# Substitutions in a minibinder against a Periconia PRELI/MSF1 domain-containing protein

Target sequence: MKIFQQSTEFDYSWEEVSTSNWRKYGPWNEKTPHVIAVDTLSRTVDPNTGILRTERLITCKQNAPKLVTSILGGQDTSLVYETSYVDPKAKRVTLCSMNLTWADLLNVRETCIYEPSASSPTSKTNFQQRAEITALCGGWQKIKNSIEQVTVERFQQNAAKGREGFEMVLAMSRRAFQEQRDILRLQQDSRILQEIRM

Starting binder: DEERERRQKRRVVAAMLARINGEDMPDLTPEEQALFERLSGADPEVQRRMRELIVRLFEENKPEFPELVDFLSPPF

All structures and binding changes described here were computational predictions, not experimental observations.

## D27E and R51S

Binder loop residue D27 had no stable target contact, while R51 in helix 3 rested against target C137. The substitutions were predicted to be inconsequential for binding, and the starting design remained the template. E27 likewise made no stable contact and S51 only grazed target L105, C137 and G138, suggesting that arginine contributed little here.

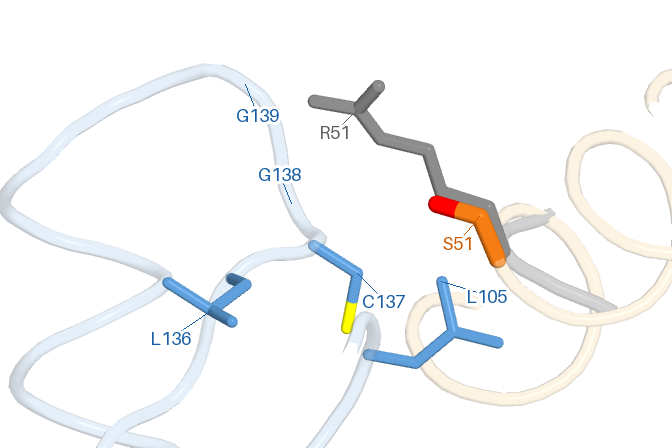
R51S near target L105 and C137, with the old side chain gray, the new one orange and target residues blue. In every panel, a dashed line is a polar contact in that particular model; a bond that most other predictions lack is treated as absent in the text.

## R51F and V69L

Binder R51 contacted target C137, and V69 in helix 4 lay against target T151 and R154. With both replaced, predicted affinity stayed about level, and the template was retained. F51 added target G138 and L69 added V150, but the pose shifted and binder K9 lost its salt bridge to target D39, possibly offsetting the extra packing.

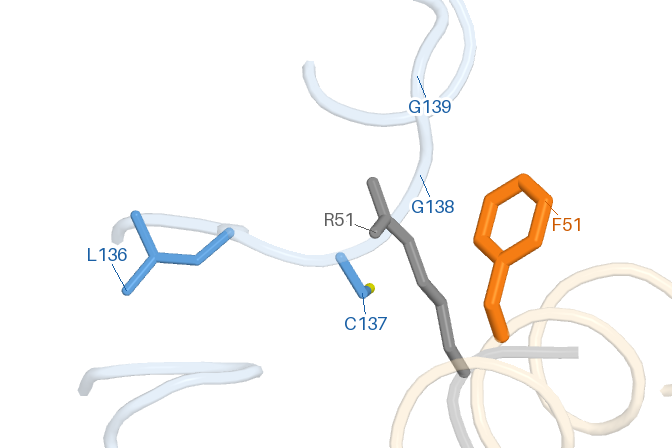
R51F beside target C137 and G138.

## R38Q and F76L

Binder R38 in helix 2 brushed target Q75, and the terminal F76 touched target G162. The variant was modelled as on par with the template and was not kept. Q38 had no lasting contact, while L76 met target F155, perhaps exchanging one modest nonpolar contact for another.

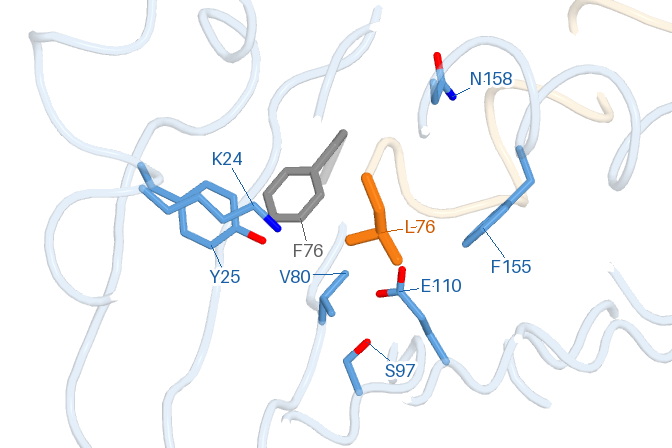
F76L near target Y25 and F155.

## L17F and R19Y

In binder helix 1, L17 packed against target Y81 and L100, and R19 formed a salt bridge with target D104. The pair had little predicted effect and was dropped. F17 additionally reached target M98, and Y19 hydrogen-bonded to D104. Both aromatics apparently preserved the roles of the residues they replaced.

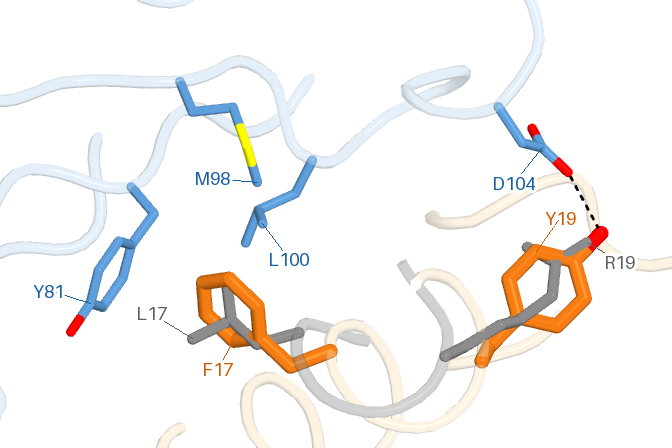
L17F and R19Y with target Y81, M98, L100 and D104.

## L17I and V55E

Binder L17 lay against target Y81 and L100, and V55 in helix 3 against target G138. With these substitutions, predicted affinity rose, and the variant became the template. I17 contacted target Y81 and M98. E55 kept G138, reached target I143 and hydrogen-bonded to the G139 backbone. A carboxylate can accept bonds from exposed loop amides, a plausible benefit, although neither substitution was tested alone.

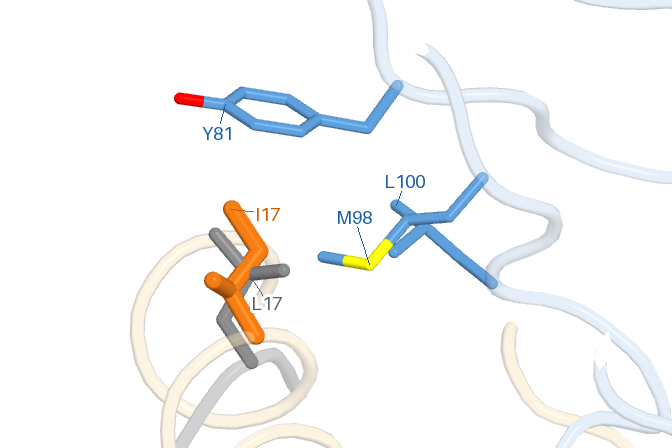
L17I with target Y81, M98 and L100.

## L39M and R51T

Binder L39 in helix 2 touched target L79 and made a backbone hydrogen bond to T101. Binder R51 now bonded to the backbones of target D104 and L136 and packed against L105 and C137. The variant was expected to bind much like the template, which stayed. M39 preserved both interactions, whereas T51 kept only glancing contacts, implying that the arginine's bonds were dispensable.

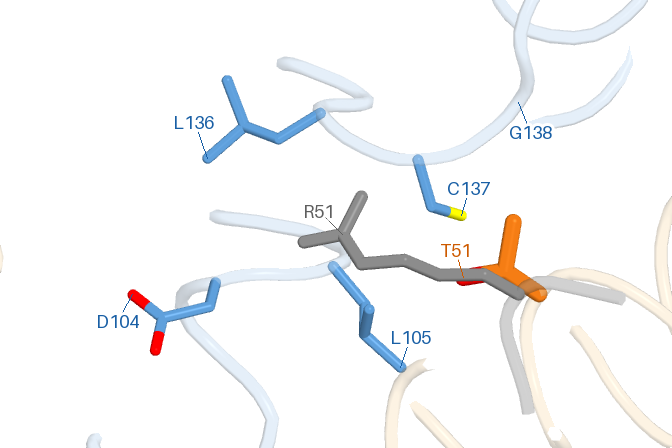
R51T near target D104, L105, L136 and C137.

## R51F and F65Y

Binder R51 again started with its bonds to target D104 and L136, while F65 in helix 4 lay against target S146 and I147. The pair was predicted to be detrimental and was rejected. F51 kept its packing but lost the bonds. Y65 contacted target I147 and V150 and hydrogen-bonded to T151. Earlier replacements of R51 had been tolerated, so the tyrosine hydroxyl may have suited this largely nonpolar surface poorly, though its effect was not isolated.

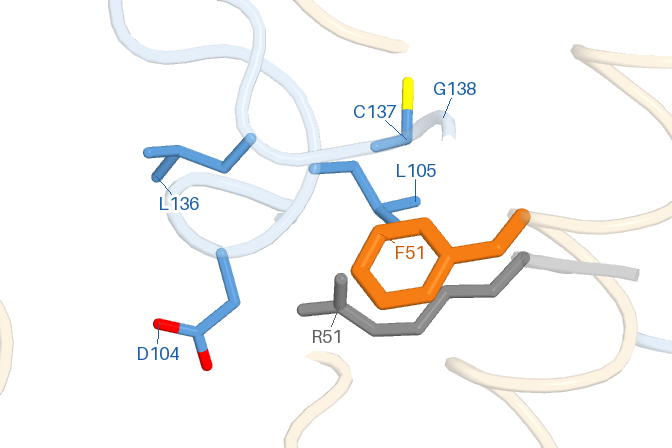
R51F near target D104, L105, L136 and C137.

## K9R and V13I

In binder helix 1, K9 paired with target D39 and touched L57, while V13 contacted target L57, Y81 and L100. Computed affinity hardly moved with the substitutions, leaving the template in place. R9 lost the salt bridge and I13 retained only L57, suggesting that the lost contacts carried little weight.

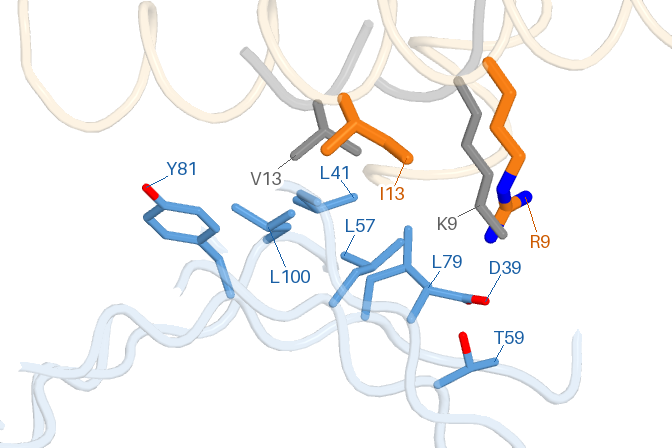
K9R and V13I near target D39, L57, Y81 and L100.

## I54T and L72Q

Binder I54 in helix 3 packed against target C137 and I147, and binder L72 in helix 4 against target W102 and L105. The variant was predicted to bind more weakly than the template and was discarded. T54 kept both partners, but Q72 only skimmed its surroundings. Placing polar groups against these hydrophobic residues probably carried a desolvation cost at one or both positions.

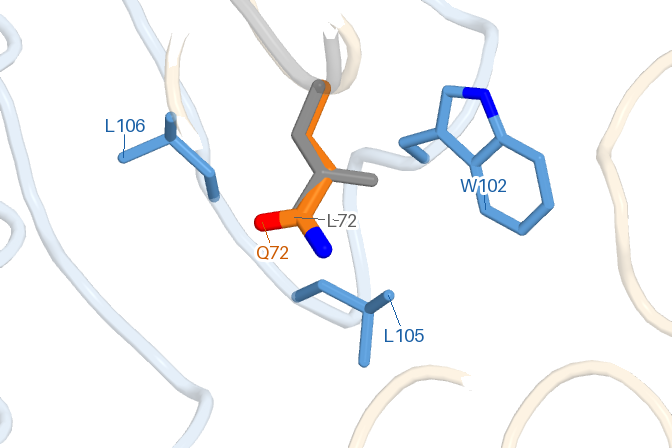
L72Q with target W102, L105 and L106.

## V46N and L53V

In binder helix 3, V46 touched target I71 and W102, and L53 touched target L67. The substitutions appeared detrimental in the prediction and were not adopted. N46 lost W102, while V53 kept L67 and gained I71. Poorer hydrophobic coverage by asparagine may have contributed, as may the low helix propensity of both new residues.

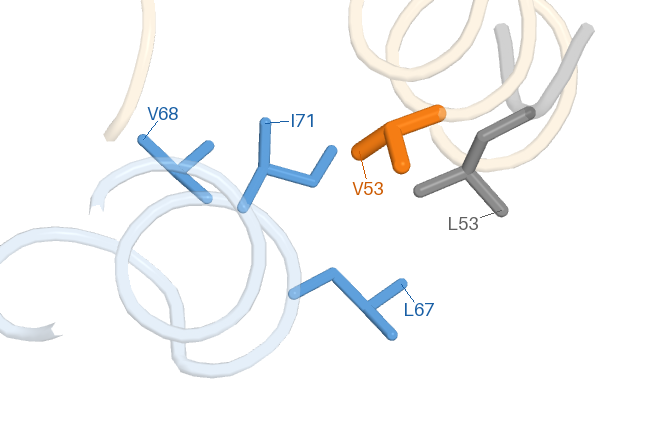
L53V with target L67, V68 and I71.

## E64R and L72K

In binder helix 4, E64 contacted target L67, and L72 rested on target W102 and L105. With both replaced, predicted affinity fell sharply, and the template stood. The pose shifted, R64 had no stable contact, and K72 lay by target H34 and N158. The leucine's hydrophobic site probably could not accommodate a charge.

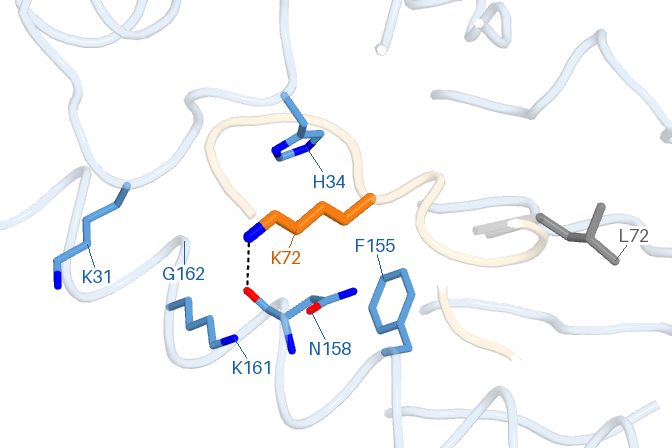
L72K near target H34 and N158, with the old binder superposed on the new pose.

## F58V and L72R

Binder F58 in helix 3 covered target K142, I143 and S146, while binder L72 contacted target W102 and L105. The variant was modelled as far weaker than the template and was rejected. The pose shifted, V58 retained only I143, and R72 moved to target V80 and V108. Every polar replacement of L72 had thus accompanied a predicted loss, pointing to a hydrophobic requirement, although the smaller V58 may have shared responsibility.

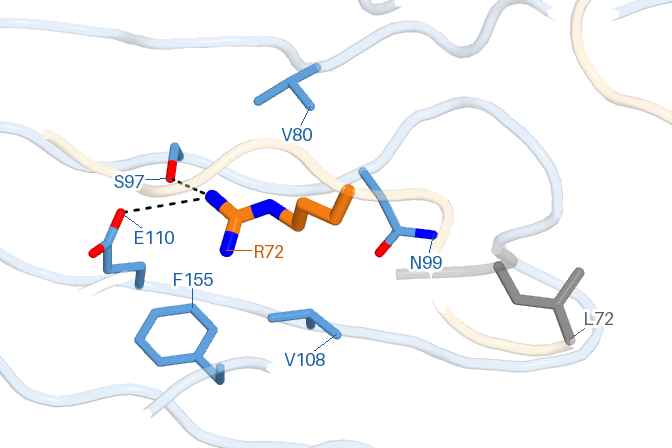
L72R near target V80 and V108, with the old binder superposed on the new pose.

## S73G and P75I

In the binder's tail, S73 touched target R154 and made a backbone hydrogen bond to Q62. Binder P75 contacted target C60 and H34, bonding to the latter through its backbone. The pair was computed to be inconsequential and was not retained. G73 grazed target L106, while I75 settled against R154 and F155, suggesting that the tail could find comparable alternative packing.

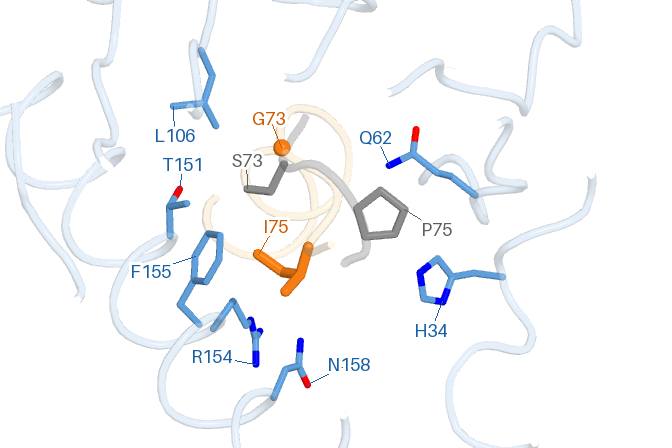
S73G and P75I near target H34, Q62, R154 and F155.

## I20V and D70Q

Binder I20 in helix 1 contacted target M98, L100 and A103, and binder D70 in helix 4 formed a salt bridge with target R154. With the substitutions, predicted affinity increased, and this variant became the template. V20 lost A103 but gained a backbone hydrogen bond to target R109. Q70 gave up the salt bridge, keeping its packing and backbone bond with R154. The smaller valine may have seated helix 1 better, since binder I17 also gained target L100, but the two effects were not separated.

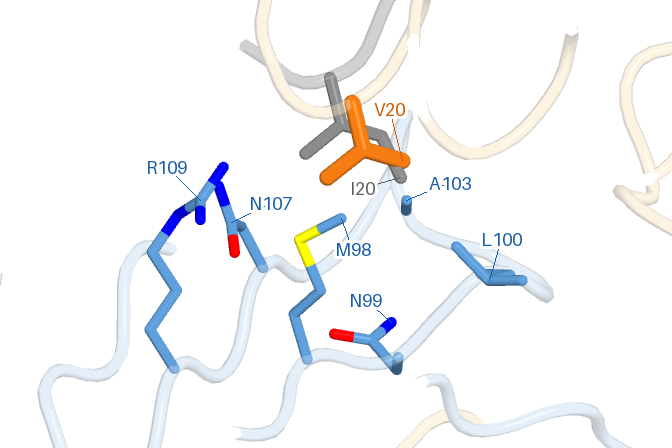
I20V with target M98, L100, A103 and R109.

## E67K and F71R

In binder helix 4, E67 touched target P65, while F71 lay along target Q62 to P65 and against L72 and W102. The variant was predicted to be comparable to the template, which was kept. K67 had no stable contact. R71 packed less extensively but hydrogen-bonded to the backbones of target Q62 and N63, which may have compensated.

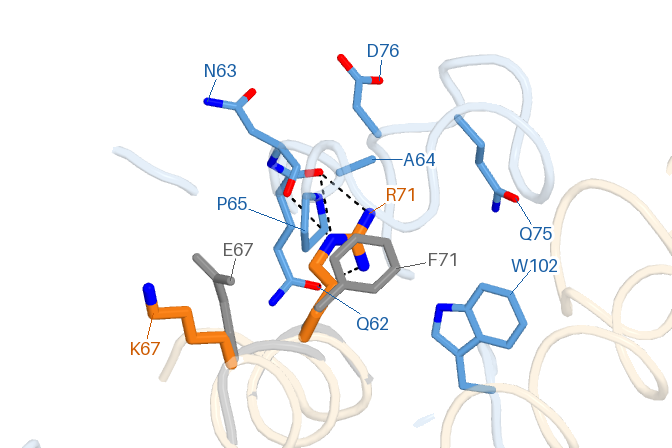
E67K and F71R near target Q62, N63, P65 and W102.

## N21H and R49W

Binder N21 in helix 1 touched target M98 and hydrogen-bonded to R109, while R49 in helix 3 contacted target I71. With both substitutions, modelled affinity stayed about the same, as did the template. H21 lost the hydrogen bond, and W49 spread across target L67, V68 and I71. These changes may have cancelled, or both may have been minor.

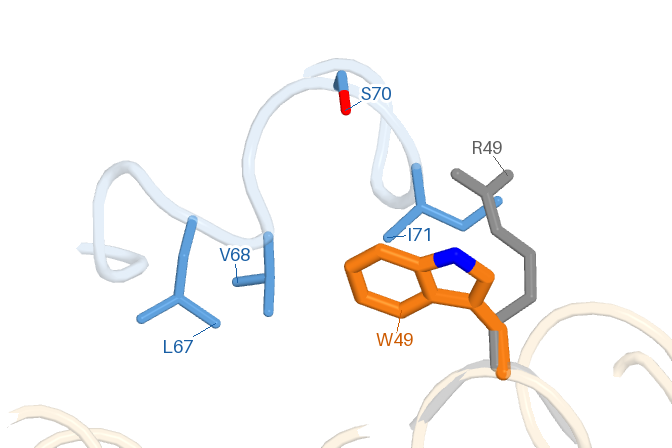
R49W with target L67, V68 and I71.

## Final design and target preferences

The best design carried L17I, I20V, V55E and D70Q. It was predicted to bind far better than the starting design, with a confidently modelled interface.

Final binder: DEERERRQKRRVVAAMIARVNGEDMPDLTPEEQALFERLSGADPEVQRRMRELIERLFEENKPEFPELVQFLSPPF

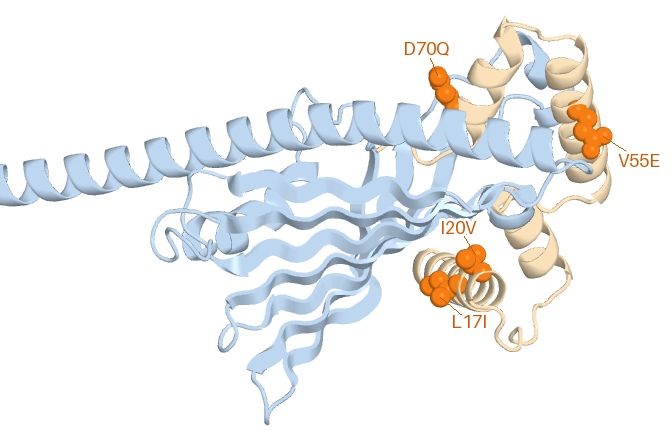
The final complex, with the target pale blue, the binder pale orange and side chains differing from the start as orange spheres.

Although substitutions were always paired, the predictions most consistently favored a hydrophobic residue at binder position 72, against target W102, L105 and L106. They also supported keeping nonpolar side chains at binder 46 and 53, facing target I71 and L67, and at 54, facing C137 and I147, with phenylalanines at 58 and 65 along target K142 to I147.

Predicted gains accompanied branched aliphatic residues at binder 17 and 20 over target M98 and L100, glutamate at 55 beside the G139 backbone, and glutamine at 70 against R154. Binder 51 and the tail tolerated varied chemistry, and individual salt bridges appeared dispensable. The predictions argued against polar or especially charged residues at 72 and, less conclusively, against smaller or more polar side chains at 46, 53, 54, 58 and 65.